User: What surface of the target does this binder cover? The target is methylated-DNA–[protein]-cysteine S-methyltransferase from Acidobacteriota, possibly one domain of it, and the binder is a nanobody.
Target sequence: MAQIPWNQRVWRLVNRIPEGRVASYGQIARLLGEPRKARHVGYALAATPPGLIIPWQRVVNGQGRISFPEHSEKYRRQRGKLEDEGVEFSESGRINLRLFGWQPEG
Starting design: QVQLQESGGGLVQAGDSLRLSCAASGRTFSFYRIGWFRQAPGKEREFVAASLLREYYADSVKGRFTISRNNAKNTVYLQMNSLKPEDTAVYYCVAVLAGRGRGGLTANSYLYWGQGTQVTVSS

Folding the sequences together gives this model.
Amino acid sequence: MAQIPWNQRVWRLVNRIPEGRVASYGQIARLLGEPRKARHVGYALAATPPGLIIPWQRVVNGQGRISFPEHSEKYRRQRGKLEDEGVEFSESGRINLRLFGWQPEG
Amino acid sequence: QVQLQESGGGLVQAGDSLRLSCAASGRTFSFYRIGWFRQAPGKEREFVAASLLREYYADSVKGRFTISRNNAKNTVYLQMNSLKPEDTAVYYCVAVLAGRGRGGLTANSYLYWGQGTQVTVSS
């Protein structure tokens, strides 16, 4: 049976994360039925076509941290976007997933 | 949902201090960003301060006002020091569930509003 390609499934699900909420790579993988593919969620986000606008900034690791190196441009860009959405970071750079974690239906 | 009740307003002289309280009823108080807006006669509502994990202040009150919260008592406080006549306004306690509002600096970001308490600062 033909299925929607993995990358498109990732992009569609990530697009459903509301403003001001975050999800972990592992959470996205589990919701797609592939709990062992958290790393492949990251690959899909890196492969997003230039014309496709999705809220990639809303995906963080399971500790509530941005995965890019702390002094990198991508880290600063992701953190800035999340802060503009009202997401708060601790002094250590963690997001409290109880407060800001995405809880889809059910 | 949450209901908010302000108290502590009144008439004071410039230079005085005043502490406002906002009692919240409802579940999961710790999940709400709670803060204060004010509205002077003939002016639009103005952000004053807000608190969740961090505290945010309007530039006009930084260094004079302090927001604090006590999750065990479901209460948020606004300590207002060095009051000026331009601080005269109705002060509203406001709340929004964390992750539902952008930044928390505009009135439209807050779903729940108290009835307001008058603060009047005479010269």
């Amino acid at each position: 049976m033909a299925q929607i390609p993995w990358n498109q499934r990732v992009w569609r699900l990530v697009n459903r994360i509301p403003e001001g909420r975050v999800a972990s790579y592992g959470q996205i993988a589990r919701l797609l039925g592939e709990p062992r593919k958290a790393r492949h969620v990251g690959y899909a986000l890196a492969a997003t076509p230039p014309g496709l606008i999705i809220p990639w900034q809303r995906v963080v690791n399971g500790q509530g941290r941005i995965s890019f190196p702390e002094h990198s441009e991508k880290y600063r860009r992701q953190r800035g976007k999340l802060e503009d959405e009202g997401v708060e970071f601790s002094e250590s750079g963690r997001i409290n997933l109880r407060l800001f974690g995405w809880q889809p239906e059910g | 949902q949450v209901q908010l009740q302000e108290s502590g307003g009144g008439l004071v002289q410039a230079g005085d201090s005043l502490r406002l309280s906002c009692a919240a009823s409802g579940r999961t108080f710790s999940f709400y960003r709670i803060g204060w807006f004010r509205q002077a006669p003939g002016k639009e509502r103005e952000f004053v301060a807000a608190s969740l994990l961090r505290e945010y202040y309007a530039d006009s009150v930084k260094g004079r006002f302090t927001i604090s919260r006590n999750n065990a008592k479901n209460t948020v406080y606004l300590q207002m020091n060095s009051l000026k006549p331009e601080d005269t306004a109705v002060y509203y306690c406001v709340a929004v569930l964390a992750g539902r509002g952008r930044g928390g600096l505009t009135a439209n970001s807050y779903l729940y509003w108290g009835q307001g308490t008058q603060v009047t600062v005479s010269s």

Expert: It covers a strongly acidic stretch, target Glu83, Asp84, Glu85 and Glu88, beside a short helix carrying Arg98, Leu99 and Phe100, with the loop Glu19-Gly20-Arg21 at one edge. Numbering runs sequentially along each chain, not by an antibody scheme. Nobody has measured binding here: structures and outcomes alike are a prediction model's output.

In the starting design, CDR1 brings Phe31 against target Arg98 and Leu99, while Arg33 forms a salt bridge with Glu88 and its side chain hydrogen-bonds to the backbone of Gly86. In CDR2, Leu52 lies on Glu88, Leu99 and Phe100, Leu53 sits against Leu99, and Tyr56 hydrogen-bonds to Glu88. The backbones of Leu53 and Arg54 also bond to Glu88. In CDR3, Ala98 rests on Phe100 and its backbone bonds to Arg21, while Arg102 pairs with Glu19.

User: Take p.Gly99Met in CDR3. How does that variant fare?

Expert: It ranks worse, and the working design stays as it is. Gly99 makes only light contact with target Glu19, Gly20, Arg21 and Phe100, and the model cannot place Met99 reliably. A likely reason is size: methionine is far bulkier than glycine.

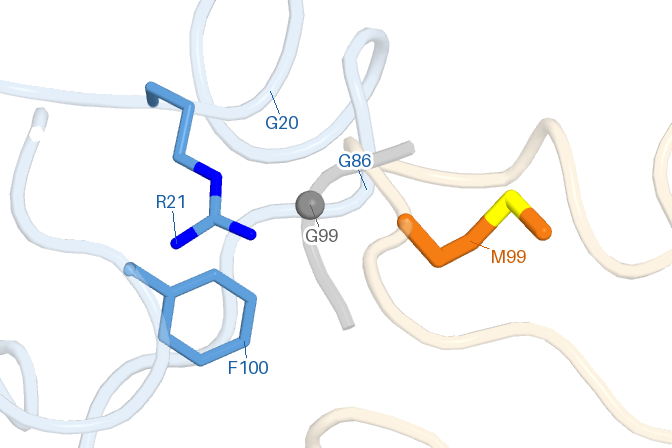
p.Gly99Met laid onto the earlier design's pose near target Gly20, Arg21, Gly86 and Phe100, with the old side chain gray, the new one orange and the target blue. These views use one predicted model apiece and draw its polar contacts as dashes; some don't hold up in repeat predictions, and the text doesn't count them.

User: What about p.Arg54His in CDR2?

Expert: Predicted affinity is essentially unchanged, so this change is not carried forward. His54 keeps the backbone bond to target Glu88, leans on that residue, and adds a side-chain bond to the backbone of Phe89. Meanwhile, Tyr56 loses its hydrogen bond to Glu88. Gain and loss may roughly cancel.

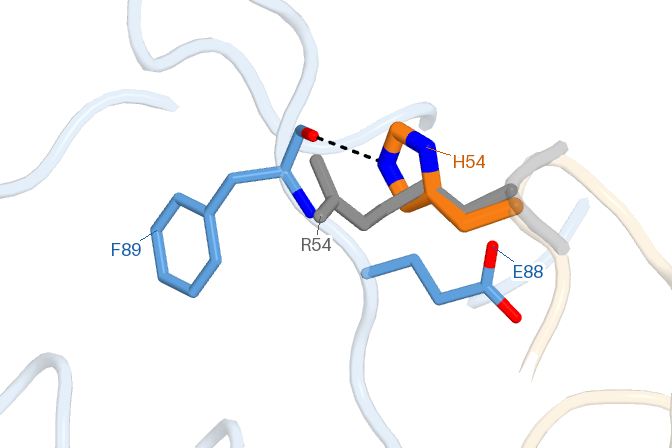
p.Arg54His beside target Glu88 and Phe89.

User: And p.Ser30Gly in CDR1?

Expert: Predicted affinity decreases, leaving the working design unaltered. Ser30 only grazes target Leu99, and Gly30 has no dependable modelled position. Contacts this slight don't explain the drop.

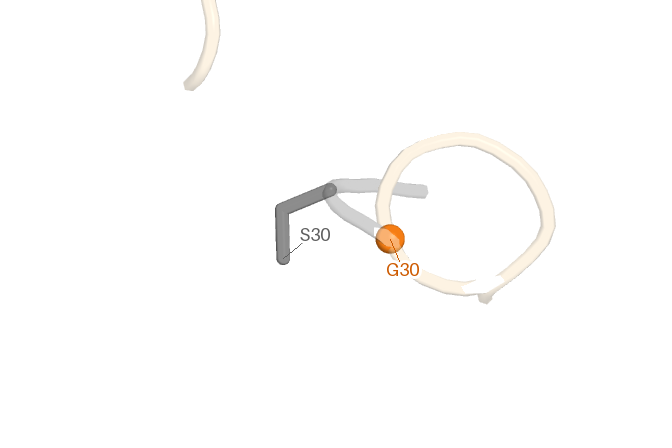
p.Ser30Gly laid onto the earlier design's pose, with no target residue close enough to be drawn.

User: Now p.Ala98Glu in CDR3?

Expert: This one ranks worse and is set aside. Ala98 rests on target Phe100 while its backbone bonds to Arg21; neither contact can be confirmed for Glu98. The larger, charged side chain probably suits the space against Phe100 poorly.

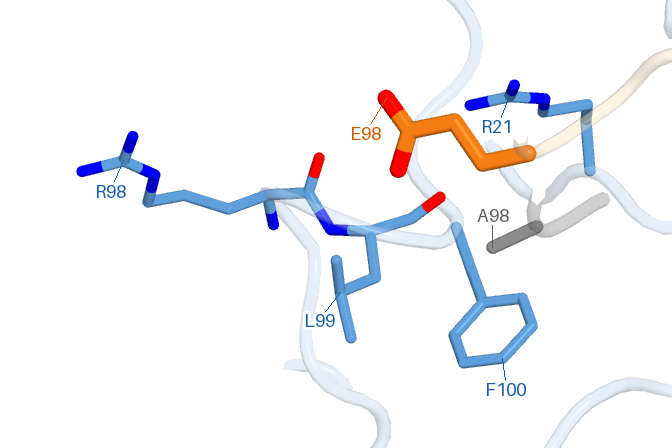
p.Ala98Glu laid onto the earlier design's pose near target Arg21, Arg98, Leu99 and Phe100.

User: How does p.Arg33His in CDR1 do?

Expert: Worse in rank, so Arg33 stays. Arginine holds target Glu88 through a salt bridge and reaches the backbone of Gly86 with its side chain. His33 is not placed with any confidence. Being shorter and mostly uncharged at neutral pH, it is probably a weaker partner for Glu88.

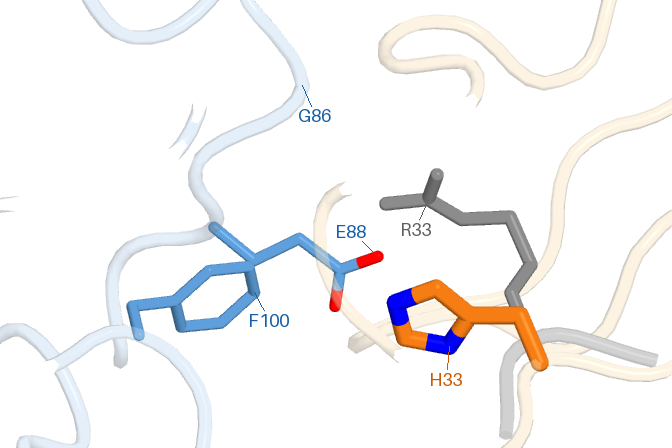
p.Arg33His laid onto the earlier design's pose near target Gly86, Glu88 and Phe100.

User: Consider p.Leu97Arg + p.Thr106Pro, both in CDR3.

Expert: With both changes, predicted affinity decreases, and the working design is kept. Leu97 touches target Arg21 lightly, and Thr106 has no steady contact with the target. Neither replacement is reliably positioned. Arg97 would put a second positive charge near Arg21, a plausible cost, but the pair cannot be separated.

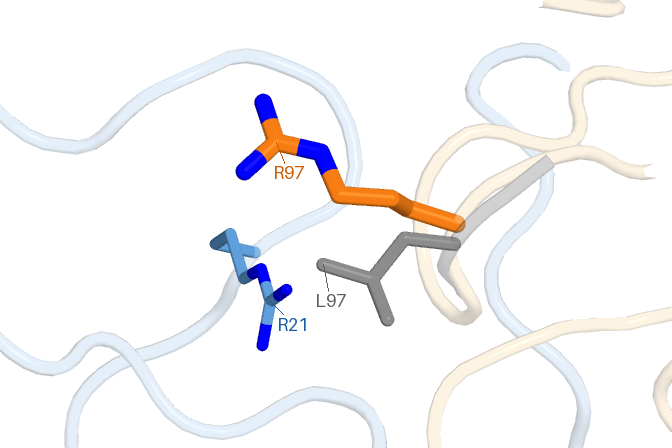
p.Leu97Arg, from the paired variant, laid onto the earlier design's pose near target Arg21.

User: What does p.Leu53Phe do in CDR2?

Expert: The variant ranks worse, and Leu53 remains. Leucine sits on target Leu99 while its backbone bonds to Glu88. For Phe53 the model gives no trustworthy arrangement. Both side chains are greasy, so the larger aromatic ring is the likelier problem.

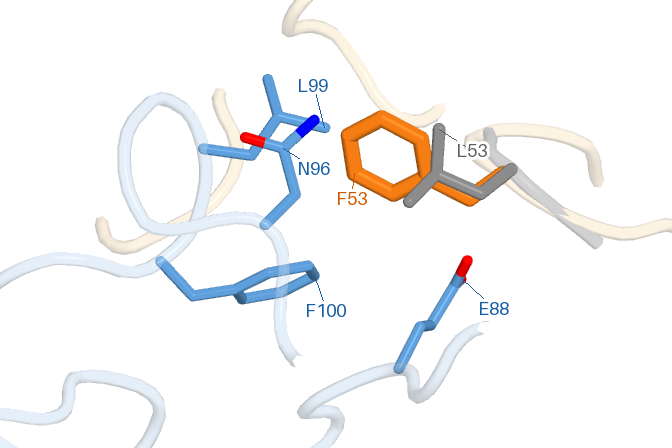
p.Leu53Phe laid onto the earlier design's pose near target Glu88, Asn96, Leu99 and Phe100.

User: Next, p.Arg102Thr in CDR3?

Expert: Predicted affinity decreases; the change is dropped. Arg102 lies along target Glu19 and forms a salt bridge with it, whereas Thr102 cannot be placed confidently. Threonine has no charge to offer Glu19, which probably matters in this design.

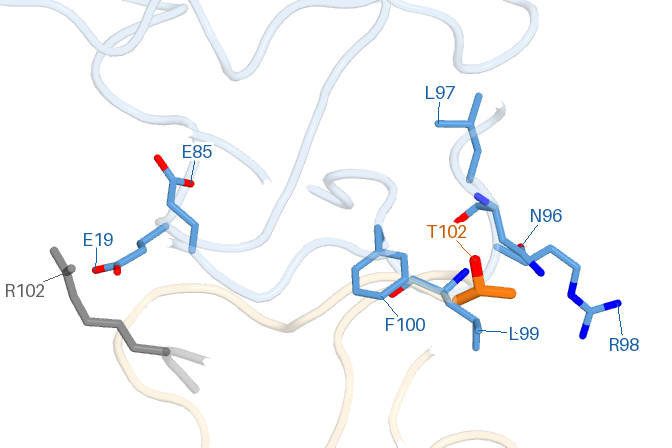
p.Arg102Thr laid onto the earlier design's pose, with target Glu19, Glu85, Arg98, Leu99 and Phe100 among the residues drawn.

User: And p.Phe31Val + p.Gly99Leu, spanning CDR1 and CDR3?

Expert: Together they rank worse, and neither is kept. Phe31 covers target Arg98 and Leu99, while Gly99 brushes Glu19, Gly20, Arg21 and Phe100. The model settles on no clear position for either new residue. Valine offers less surface and leucine more bulk; either could contribute, and the variant doesn't say which.

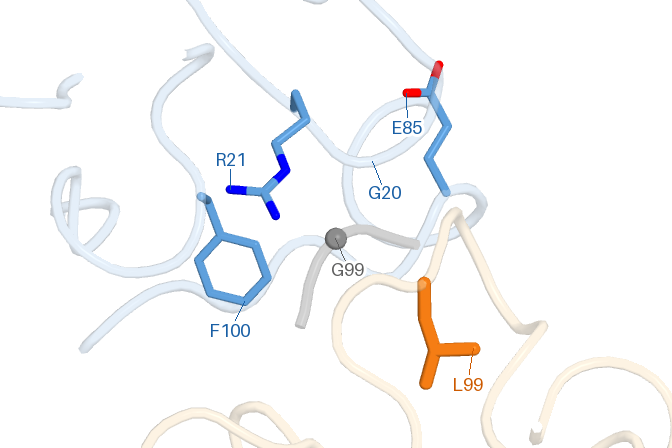
p.Gly99Leu, from the paired variant, laid onto the earlier design's pose near target Gly20, Arg21, Glu85 and Phe100.

User: Try four at once: p.Ser30Gly + p.Leu53Ile + p.Arg54Lys + p.Gly99Gln.

Expert: The combination ranks worse, and the working design holds. It replaces Ser30 and Leu53, which meet target Leu99, Arg54, whose backbone bonds to Glu88, and Gly99, lightly set near Gly20 and Phe100. None of the four new residues has a dependable position. Glutamine's bulk at 99 may hurt, but the blame cannot be divided.

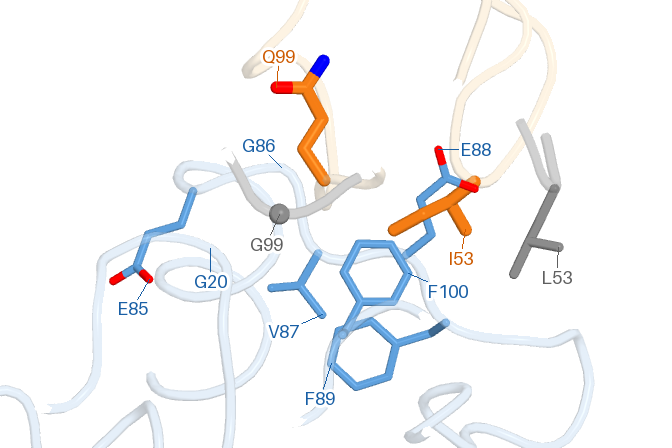
p.Leu53Ile and p.Gly99Gln, from the four-change variant, laid onto the earlier design's pose, with target Gly20, Glu88, Phe89 and Phe100 among the residues drawn.

User: How about p.Leu52Asn in CDR2 + p.Gly103Gln in CDR3?

Expert: Predicted affinity decreases, so both are left out. Leu52 packs against target Glu88, Leu99 and Phe100; Gly103 only skims Asp84, Glu85 and Gly86. The model finds no firm placement for Asn52 or Gln103. Polar asparagine is probably a poor match for Leu99 and Phe100, though Gln103 may share the cost.

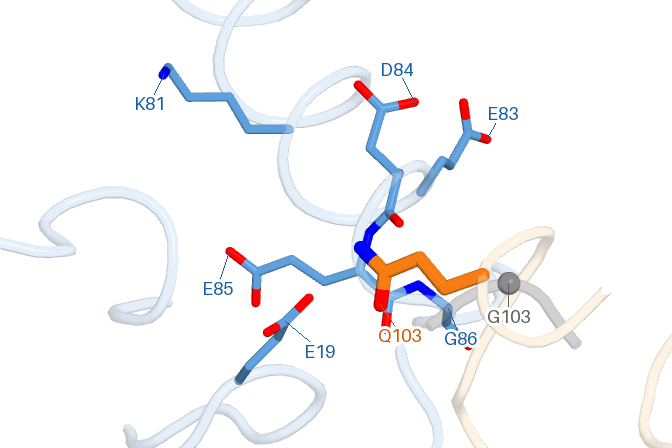
p.Gly103Gln, from the paired variant, laid onto the earlier design's pose, with target Glu83, Asp84, Glu85 and Gly86 among the residues drawn.

User: Then p.Arg54Lys + p.Gly103Arg?

Expert: This pair ranks better and becomes the working design. Lys54 keeps the backbone bond to target Glu88, though its positive charge lies close to Arg79. Arg103 touches only Asp84, and lightly. A positive charge beside the acidic stretch may help, but the contacts are thin and neither change is tested alone.

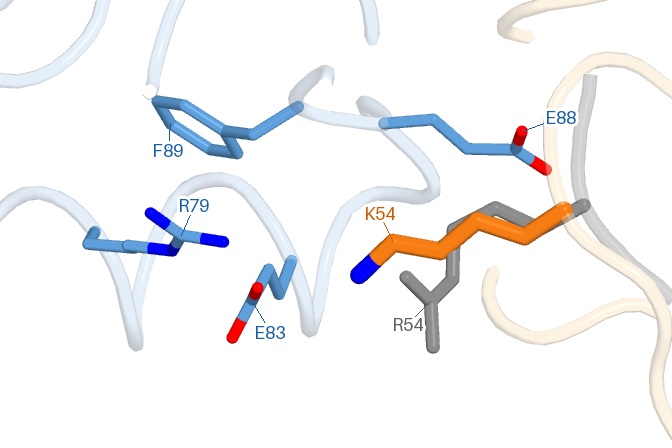
p.Arg54Lys, from the paired variant, near target Arg79, Glu83, Glu88 and Phe89.

User: On the working design with Lys54 and Arg103, what happens with p.Phe31Met + p.Leu52Ile + p.Ala98Asn + p.Gly99Ser?

Expert: It ranks far worse, and nothing is carried forward. Phe31, Leu52 and Ala98 together cover target Arg98, Leu99 and Phe100, and Gly99 sits lightly by Gly20 and Arg21. All four replacements lack a credible modelled position. Polar Asn98 probably suits Phe100 less well than alanine, but the share of each change is unknown.

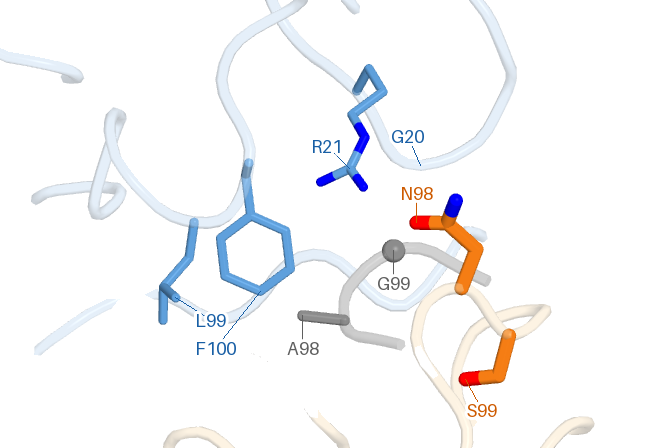
p.Ala98Asn and p.Gly99Ser, from the four-change variant, laid onto the earlier design's pose near target Gly20, Arg21, Leu99 and Phe100.

User: And p.Leu53Lys + p.Ala98Tyr?

Expert: Predicted affinity decreases sharply, and the working design stands. Leu53 rests on target Leu99, and Ala98 on Phe100; their backbones bond to Glu88 and Arg21 respectively. None of this is confidently retained. Lysine puts a charge where a greasy side chain sat, and tyrosine is much larger than alanine. Either could be costly.

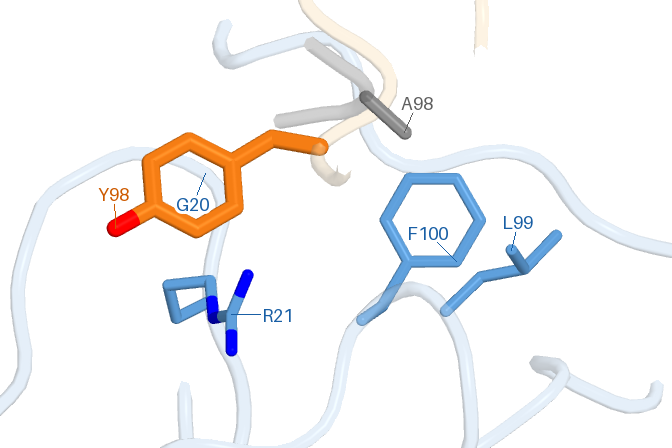
p.Ala98Tyr, from the paired variant, near target Gly20, Arg21, Leu99 and Phe100.

User: What of p.Leu52Ala + p.Tyr56Phe, both in CDR2?

Expert: Far worse in rank, so both originals stay. Leu52 covers target Glu88, Leu99 and Phe100, while Tyr56 packs on Glu88 and hydrogen-bonds to it. Neither new residue is placed reliably. Alanine has less surface to offer and phenylalanine lacks the hydroxyl, so both losses are plausible, in unknown proportion.

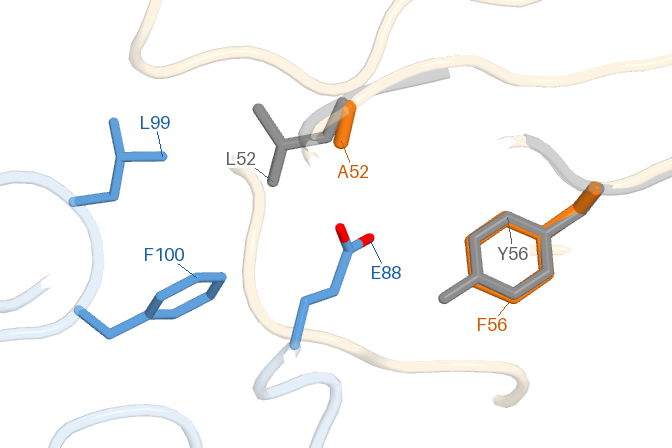
p.Leu52Ala and p.Tyr56Phe laid onto the earlier design's pose near target Glu88, Leu99 and Phe100.

User: Now p.Arg33His + p.Leu52Arg + p.Tyr56Arg + p.Arg102Leu?

Expert: The variant ranks far worse and is discarded. It replaces Arg33 and Tyr56, which hold target Glu88, Leu52 on Leu99 and Phe100, and Arg102 at Glu19. No new side chain gets a believable position. Charged Arg52 probably fits poorly against the greasy pair, but four simultaneous changes hide each one's effect.

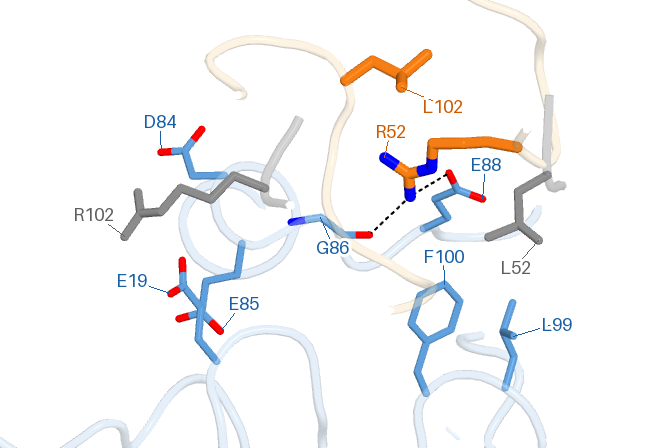
p.Leu52Arg and p.Arg102Leu, from the four-change variant, with target Glu19, Glu88, Leu99 and Phe100 among the residues drawn.

User: Consider p.Ser30Glu + p.Leu53Ile + p.Lys54Arg + p.Arg100Lys.

Expert: Predicted affinity increases, and all four join the working design. Glu30 gains a salt bridge with target Arg98, where Ser30 only grazed Leu99. Ile53 keeps the backbone bond to Glu88 and now packs on it as well as on Leu99. Arg54 retains its own backbone bond, still close to Arg79, while residue 100 has no steady contact before or after. Unchanged Arg103 also gains a salt bridge with Glu83. Opposite charges at 30 and 98 are a likely help, not an isolated one.

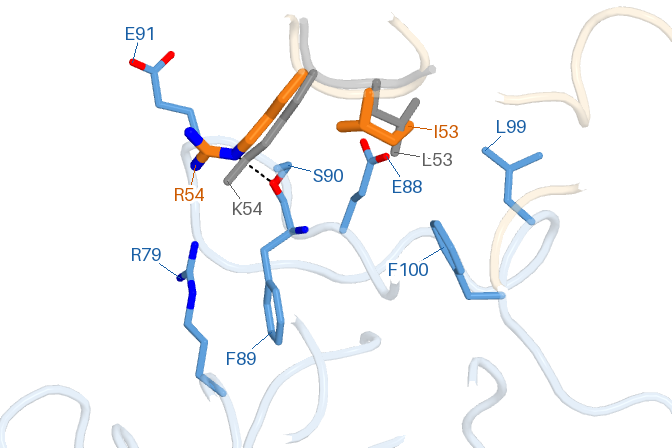
p.Leu53Ile and p.Lys54Arg, from the four-change variant, with target Arg79, Glu88, Ser90 and Leu99 among the residues drawn.

User: What does p.Arg102Gly do in this updated working design?

Expert: It ranks better and is carried forward. Arg102 had a salt bridge with target Glu19 and a side-chain bond to the backbone of Asp84; Gly102 makes only light contacts from Glu83 to Gly86. Neighboring Arg103, however, now packs on Asp84. The smaller residue may give Arg103 room, which could outweigh the lost bonds.

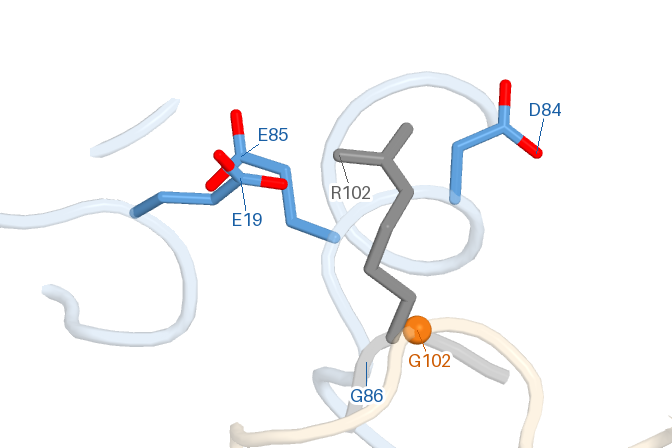
p.Arg102Gly near target Glu19, Asp84, Glu85 and Gly86.

User: And p.Phe31Met + p.Gly99Trp + p.Gly102Leu + p.Arg103Asp?

Expert: This combination ranks far worse, and the working design is unchanged. Phe31 covers target Arg98 and Leu99, Gly99 and Gly102 make light contacts, and Arg103 packs on and pairs with Glu83 and Asp84. The model can't settle any of the replacements. Asp103 would set negative against negative, a probable cost, though the other three changes may add to it.

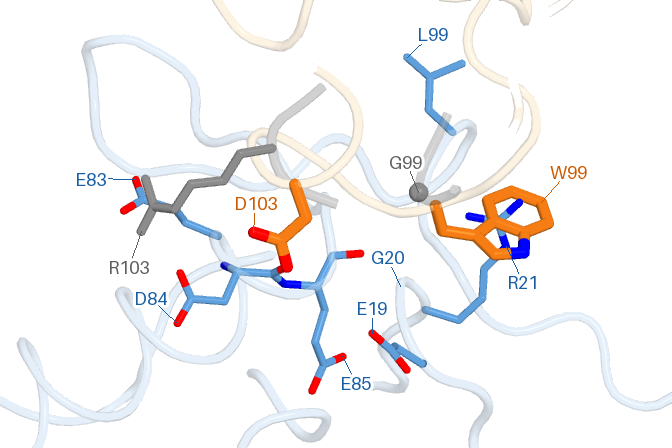
p.Gly99Trp and p.Arg103Asp, from the four-change variant, laid onto the earlier design's pose, with target Glu19, Arg21, Glu83 and Asp84 among the residues drawn.

User: Which design is best overall, and how does it differ from the start?

Expert: The best is the working design after p.Arg102Gly. Relative to the start it carries p.Ser30Glu, p.Leu53Ile, p.Arg100Lys, p.Arg102Gly and p.Gly103Arg; position 54 is arginine again. It ranks far better than the start, with moderate confidence in its modelled interface.
Final design: QVQLQESGGGLVQAGDSLRLSCAASGRTFEFYRIGWFRQAPGKEREFVAASLIREYYADSVKGRFTISRNNAKNTVYLQMNSLKPEDTAVYYCVAVLAGKGGRGLTANSYLYWGQGTQVTVSS

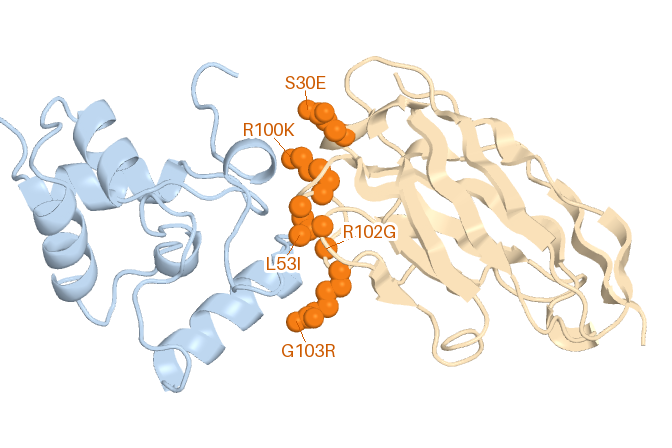
The whole final complex, with the target pale blue, the binder pale orange and the side chains that differ from the start as orange spheres.

User: What does this target want from a binder?

Expert: The predictions favor positive charge facing the acidic stretch. Arg33 suits target Glu88, and histidine there ranks worse even alone. Arg103 suits Glu83 and Asp84; it arrives alongside another change, so its own share is unproven. Position 102 depends on context: threonine ranks worse when 103 is glycine, yet glycine ranks better once Arg103 is present.

Against target Leu99 and Phe100, they favor greasy side chains of the right size. Phe31 and Leu52 are worth keeping, though their replacements appear only in combinations. At 53, phenylalanine alone ranks worse, while isoleucine appears in both a losing and a winning set, so it is acceptable rather than proven. Glu30 offers Arg98 an opposite charge, again only as part of a group.

Positions 98 and 99 call for small residues. Glutamate at 98 and methionine at 99 each rank worse alone, and every other replacement there sits in a losing combination. Position 54 is more tolerant: its backbone bond to Glu88 persists with arginine, lysine or histidine. Tyr56 is a cautious keep, since it is changed only in losing groups and is not among the final design's main contacts.

What to avoid, then, is bulk at 98 or 99, charge or polarity against Leu99 and Phe100, and negative charge facing Glu83 and Asp84.